# Reading a nanobody interface, swap by swap

We start with a nanobody that rests all three of its CDR loops against a bacterial protein containing a phosphotyrosine protein phosphatase I domain. Every structure and binding verdict here comes from computation, with nothing measured in an experiment.

The starting nanobody: QVQLVETGGGSVQAGDSLTLSCAASERIEDFNVVGWYRQVPGKEREPVAALFVEFGLGNYADSVEGRFTISRDNAKNTMYLRMSSLKPEDTAVYYCAAKDASLTGFKFGYWGQGTQVTVSS

Its target: MKKILFVCTGNSCRSPMAEGLLEKMFEEKGIQNIEVFSAGINPVPGEPPARDAIEVLRREGVDISNHRGAYITYDLISQADLILVMGKTHKEKILAMGPQVKGRIFLLREFAGDWTEDENLDITDPIGQPISVYEKCLLEIKNALKKALPKIIEMVEEPDGNSNRK

Predicted structure:
């Protein structure tokens, strides 16, 4: 069972949206050997996702209304096979918490393989903004996940014996 | 100081195969991403392939997909670019590159000196 962890600040918008979208993509392709979860570096624990995040995902046929905000922990990053963060500051904080994850942590857009010289690969934080900003955020996440999906599938199908995560 | 040294370049005919090597002064597994770029004189360097090191997962430019394979041998601190079905358009100077997790995207912090690949019709 491979485990994929998404991380943002509040765990109320970006990372739950990514979690739900990727779960839907796995369902559509019949993929079952992957577990997806999300956490935040500064969430309000137990809070549901932002209303507009729920709404824009619902339009995609994805229900994240049962998600509850959770703190990122050392145990979560240690258990994750792949850590996908929404921004550079999230990456920096996770690396400080557990430097041993340096080979398996990336910005989502970085892992998506965007061949660009764009210096800013952060996913825009929509919190406190109109729903149109949540829609833009959703599109950005969805496009990145579409590009990342073949690599994620290959990671699940990796043969035993030649992958050594120490 | 990290050092990367490319070898294996040369002149070949269209349709041939060639494997480039890049020896690193540090362990390959200590890098986050390693990769290959190429440059035709008068043009910007362009990405060819990247390897997400821990996973052994390759990411390829559209122009080389299905023909080139990036890999590594951790015991030898070496990464490779196996190039098959070479075309004259693949003629370029090829550079290996590496980054650690502190850098984002495909902005590599360490670069080799380059090796010439020439593909004749």

Numbering runs sequentially along each chain, without an antibody scheme. In CDR2, binder F52 and F55 cover a hydrophobic patch around target F106 and F111, while binder P47, A50 and N59 gather around target W115. In CDR1, binder D30 and N32 engage target K102.

CDR3 has an F106 of its own, which lies along the target loop from G113 to W115. Nearby, the backbone of binder G105 hydrogen-bonds to target E110, and binder K99 and K107 form salt bridges with target E110 and E119, respectively.

Each round modifies the best design so far, the incumbent, and is judged against it.

## Round 1: L103F/G105Q

With L103F/G105Q in CDR3, the ranking is essentially unchanged. Binder position 103 keeps its hydrogen bond to target K91, which uses the backbone and so needs no particular side chain. Binder Q105 loses the bond to target E110, although binder F106 now touches that glutamate. Gains and losses may roughly cancel, and we keep the starting design.

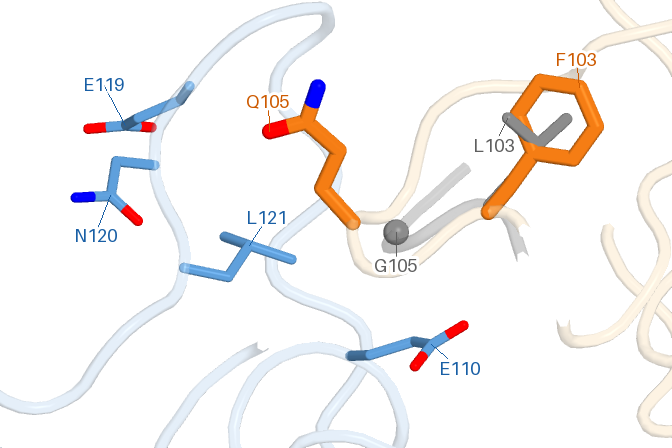
G105Q and L103F near target E110, E119, N120 and L121, with old side chains gray, new ones orange and target residues blue. Throughout, dashed lines are the polar contacts of just the one model drawn; the text goes by what most predictions agree on, which may be fewer bonds.

## Round 2: N32W/L103S

The pair N32W/L103S ranks worse. In the incumbent, CDR1's N32 hydrogen-bonds to the backbone of target K102 and touches target F106, while binder L103 bonds to target K91. Tryptophan may be too bulky here, but the variant cannot be placed reliably, so neither swap can be singled out.

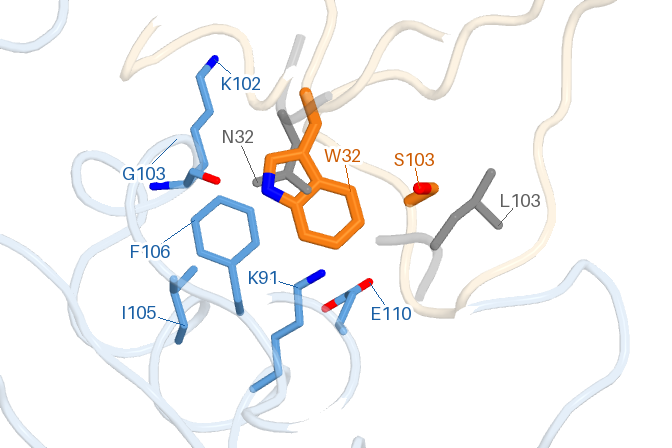
N32W and L103S with target K91, K102, F106 and E110.

## Round 3: N32E/K107R

N32E/K107R is predicted to boost binding. Binder E32 gives up the bond to target K102 for a salt bridge with target K91, and still touches target F106. Binder R107 stays against target E117 but loses the bridge to E119.

The new charge pair may outweigh the costs, which include proximity to negative target E110 and the loss of CDR3's backbone bonds to target K91. Neither swap is tested alone, and both enter the new incumbent.

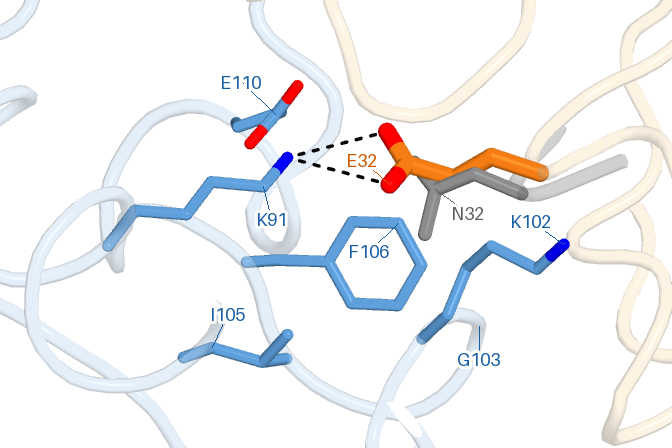
N32E among target K91, K102, F106 and E110.

## Round 4: F52I/R107K

Predicted affinity is lower for F52I/R107K. Isoleucine in CDR2 still reaches target F106 and F111 but no longer K151, and the restored lysine finds no lasting partner. Binder G105 also loses its bond to target E110. A flat ring may fill the patch better than a branched chain, though either swap could contribute.

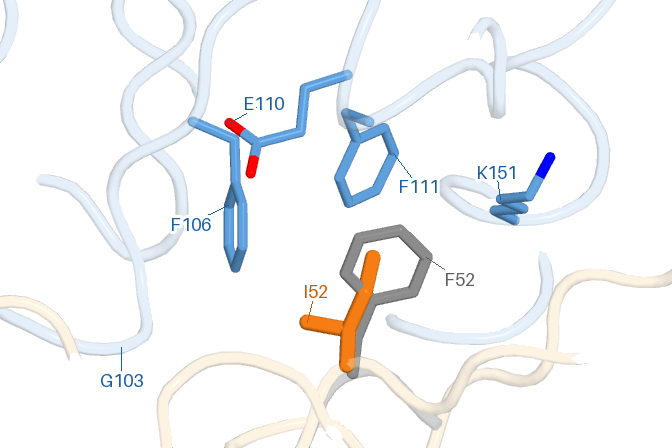
F52I beside target F106, F111 and K151.

## Round 5: G105Y/F106R

G105Y/F106R, in CDR3, is disfavored by the calculation. Tyrosine meets target K88, but the backbone bond to target E110 disappears, and arginine does not take over phenylalanine's seat along target G113 to W115. The nanobody shifts, bringing its F108 against target W115. The original pair probably helps set the pose.

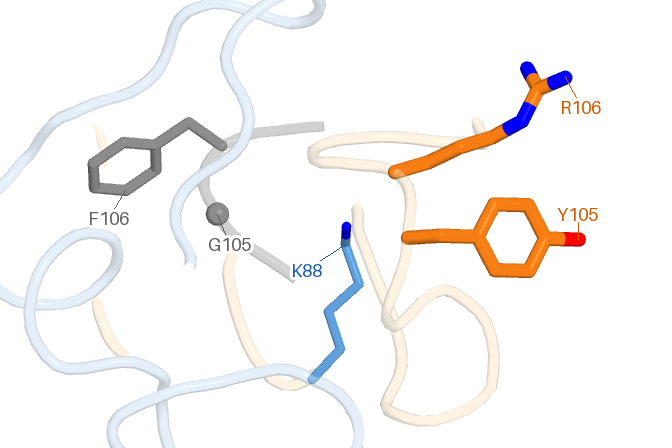
F106R and G105Y with target K88, the old binder superimposed on the new pose.

## Round 6: E32Q/R107K

E32Q/R107K ranks about level with the incumbent, which stays. Binder Q32 replaces the salt bridge with hydrogen bonds to target K91 and the backbone of target K102 and I105. Binder K107 recovers its bridge to target E119. In this pairing, a neutral polar side chain seems to serve about as well at position 32.

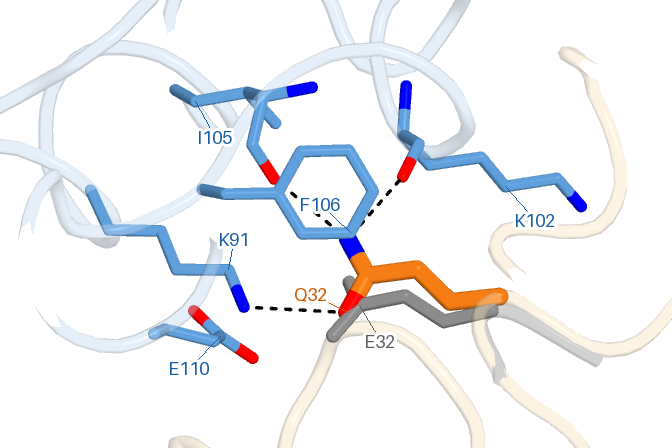
E32Q among target K91, K102, I105 and F106.

## Round 7: N59L/F106N

N59L/F106N is computed to be unfavorable. Leucine in CDR2 keeps contact with target W115 and adds K151. Binder N106 also touches W115 and bonds to the backbone of target T116, but leaves target G113 and D114, while binder G105 loses its bond to target E110. The new polar contact may be a poor substitute for an aromatic ring.

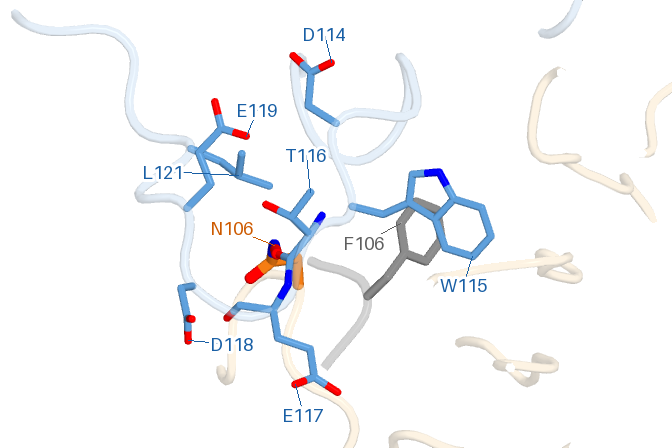
Binder F106N beside target W115, T116, E117 and L121.

## Round 8: F52W/F55Y

F52W/F55Y ranks far worse. In the incumbent, these CDR2 phenylalanines together cover target L82, F106, F111 and M155. A larger ring and an added hydroxyl might crowd this nonpolar surface, but with no dependable pose for the variant, that remains a guess.

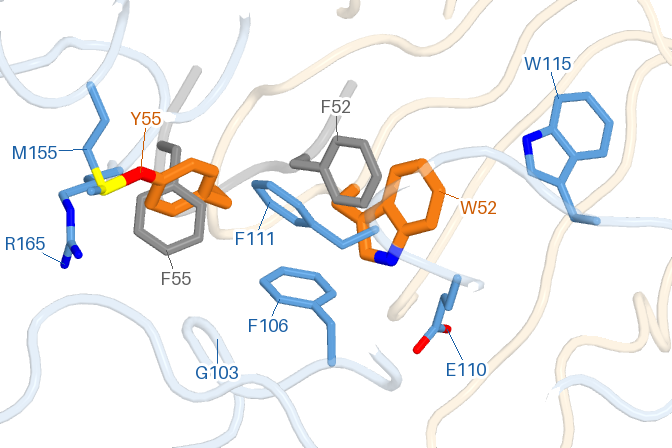
F55Y and F52W with target F106, F111, W115 and M155.

## Round 9: F52K/L103D

F52K/L103D is predicted to diminish binding sharply, and no convincing pose emerges. Binder L103 only grazes target K91 and E110, whereas binder F52 lies against the target's aromatic patch. Placing a charge on that patch is the likelier problem, although the aspartate could also repel target E110.

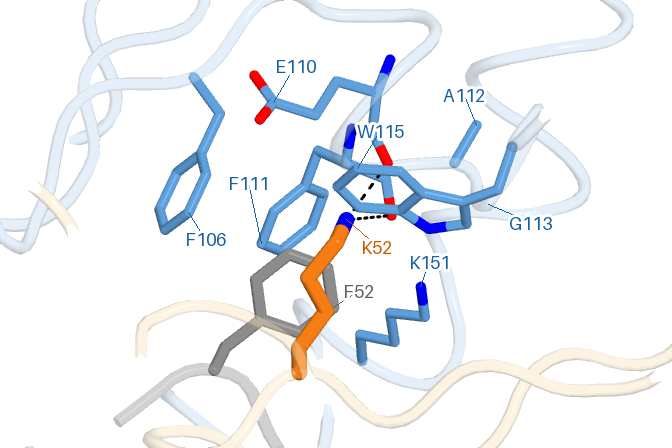
F52K with target F106, E110, F111 and K151.

## Round 10: E54G/R107K

The calculation disfavors E54G/R107K. Without its side chain, CDR2 position 54 nearly loses touch with target G103. Binder K107 trades contact with target E117 for a bridge to E119, and binder F52 parts from target K151. Thinner CDR2 packing could contribute, but these contacts do not settle the cause.

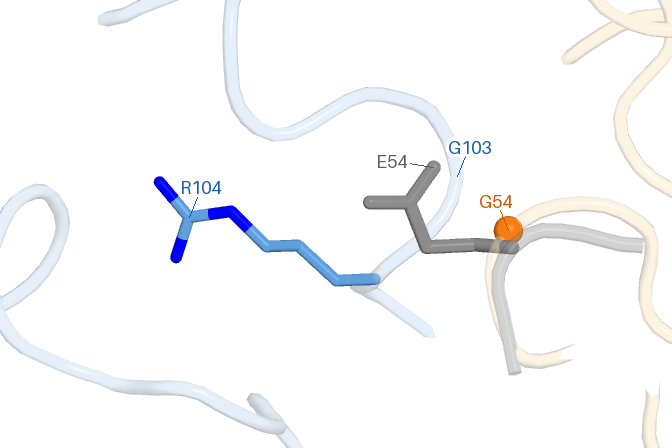
E54G next to target G103 and R104.

## Round 11: A101E/T104D

With A101E/T104D in CDR3, predicted affinity is lower. Yet binder E101 meets target L95 and K102, which alanine only skims, and bonds to the backbone of target G103. Binder D104 turns a contact with target K88 into a salt bridge. The contacts do not explain this result; stripping water from the new carboxylates may cost more than they return.

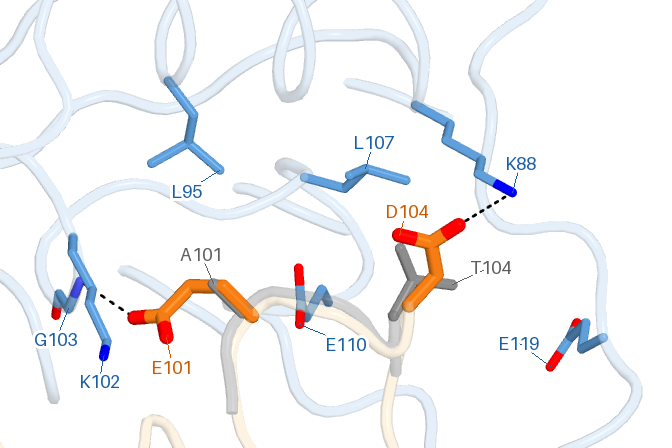
T104D and A101E with target K88, L95, K102 and G103.

## Round 12: E32K/F52A

E32K/F52A is computed to be strongly unfavorable, and its placement is uncertain. Judging from the incumbent, lysine would face positive target K91, where glutamate makes a salt bridge. Alanine would remove the ring lying against target F106 and F111. Either could be costly.

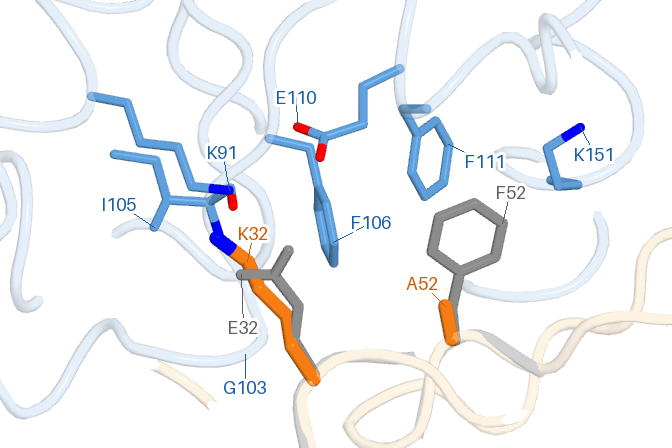
E32K and F52A near target K91, F106 and F111, with the variant overlaid on the earlier design's pose.

## Round 13: E54L/F55P

The CDR2 pair E54L/F55P ranks worse. Leucine preserves the contact with target G103. Proline, however, reaches only target F106, whereas phenylalanine spans target D81, L82, R104, F111 and M155. Leaving target F111 or constraining the loop's backbone may be responsible. The round 3 design remains the incumbent.

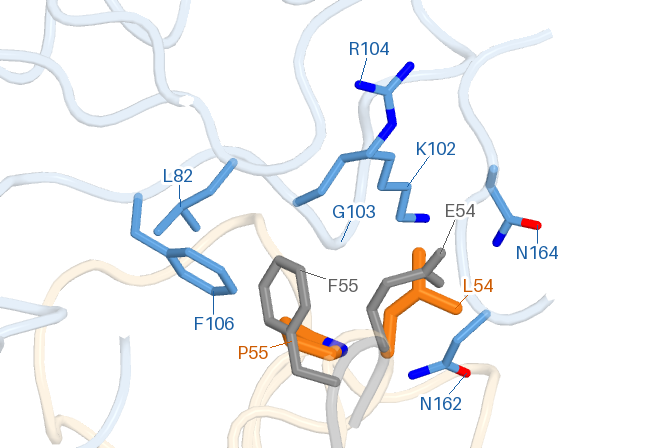
F55P and E54L with target L82, G103, R104 and F106.

## Round 14: F55L/L57I

F55L/L57I is favored by the calculation. Binder L55 retains target R104 and F111 while releasing D81, L82 and M155. Binder I57 keeps target K151, leaves F111 and E154, and picks up M155. So position 55 can do without a ring, and these aliphatic side chains may simply fit the patch better together. Both swaps carry forward.

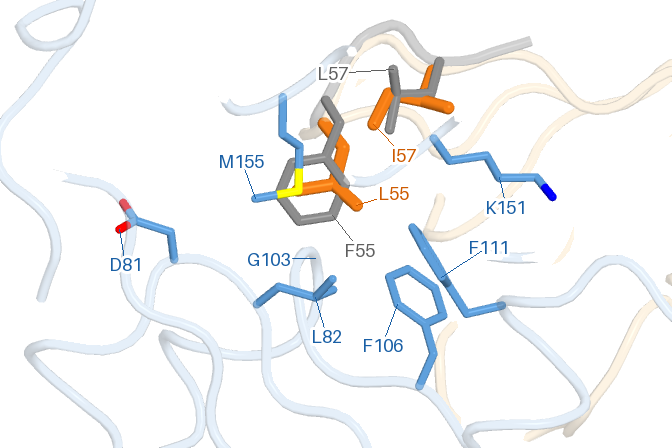
F55L and L57I with target F106, F111, K151 and M155.

## Round 15: E54G/G56S

Predicted affinity is higher with E54G/G56S. Binder position 54 surrenders the salt bridge it makes to target R104 in the incumbent. Serine at 56 reaches target R165, where glycine only brushes E154, and binder T104 moves from target K88 to E110 and L121.

Recall that E54G is part of a disfavored pair in round 10. Its companion swap and its neighbors now differ, so we cannot credit the glycine alone. Both swaps are kept.

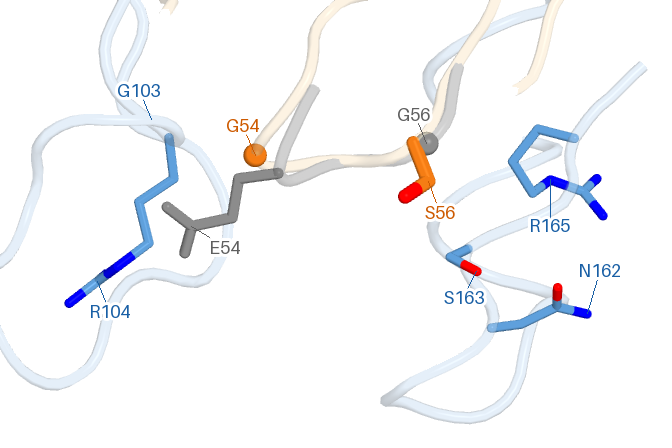
G56S and E54G near target G103, R104 and R165.

## The resulting design and what the target wants

The best design overall carries N32E/E54G/F55L/G56S/L57I/K107R. It ranks far better than the start, and its interface is predicted with confidence.

Its sequence: QVQLVETGGGSVQAGDSLTLSCAASERIEDFEVVGWYRQVPGKEREPVAALFVGLSIGNYADSVEGRFTISRDNAKNTMYLRMSSLKPEDTAVYYCAAKDASLTGFRFGYWGQGTQVTVSS

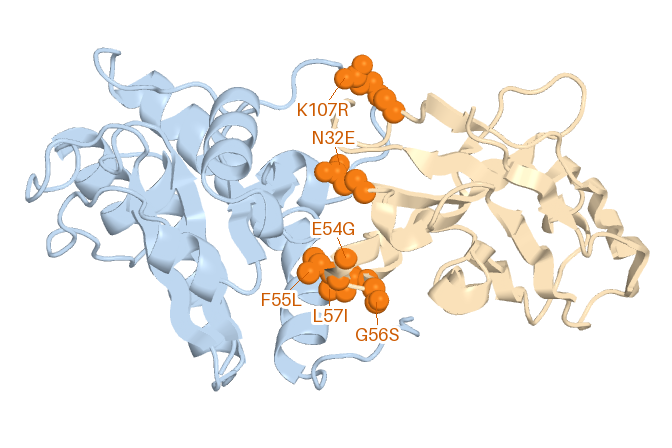
The whole final complex, with the target pale blue, the binder pale orange and side chains that differ from the start as orange spheres.

The predictions favor a hydrophobic CDR2 over target F106, F111 and M155: phenylalanine at binder position 52, supported by leucine at 55 and isoleucine at 57. Around that core, they favor glycine at 54 paired with serine at 56.

In CDR3, they favor an aromatic ring at binder position 106 against the target's W115 loop, beside a glycine at 105 whose backbone bonds to target E110, though glutamine is tolerated there in one pairing. Binder position 32 suits a polar partner for target K91, and 107 a positive side chain near target E117 and E119. Glutamate with arginine and glutamine with lysine rank about alike.

What to avoid is less certain, because the swaps come in pairs. Still, every variant that replaces binder F52 or F106 ranks worse. So do those with tryptophan or lysine at 32, proline or tyrosine at 55, or added acids in CDR3, even when an acid gains a salt bridge.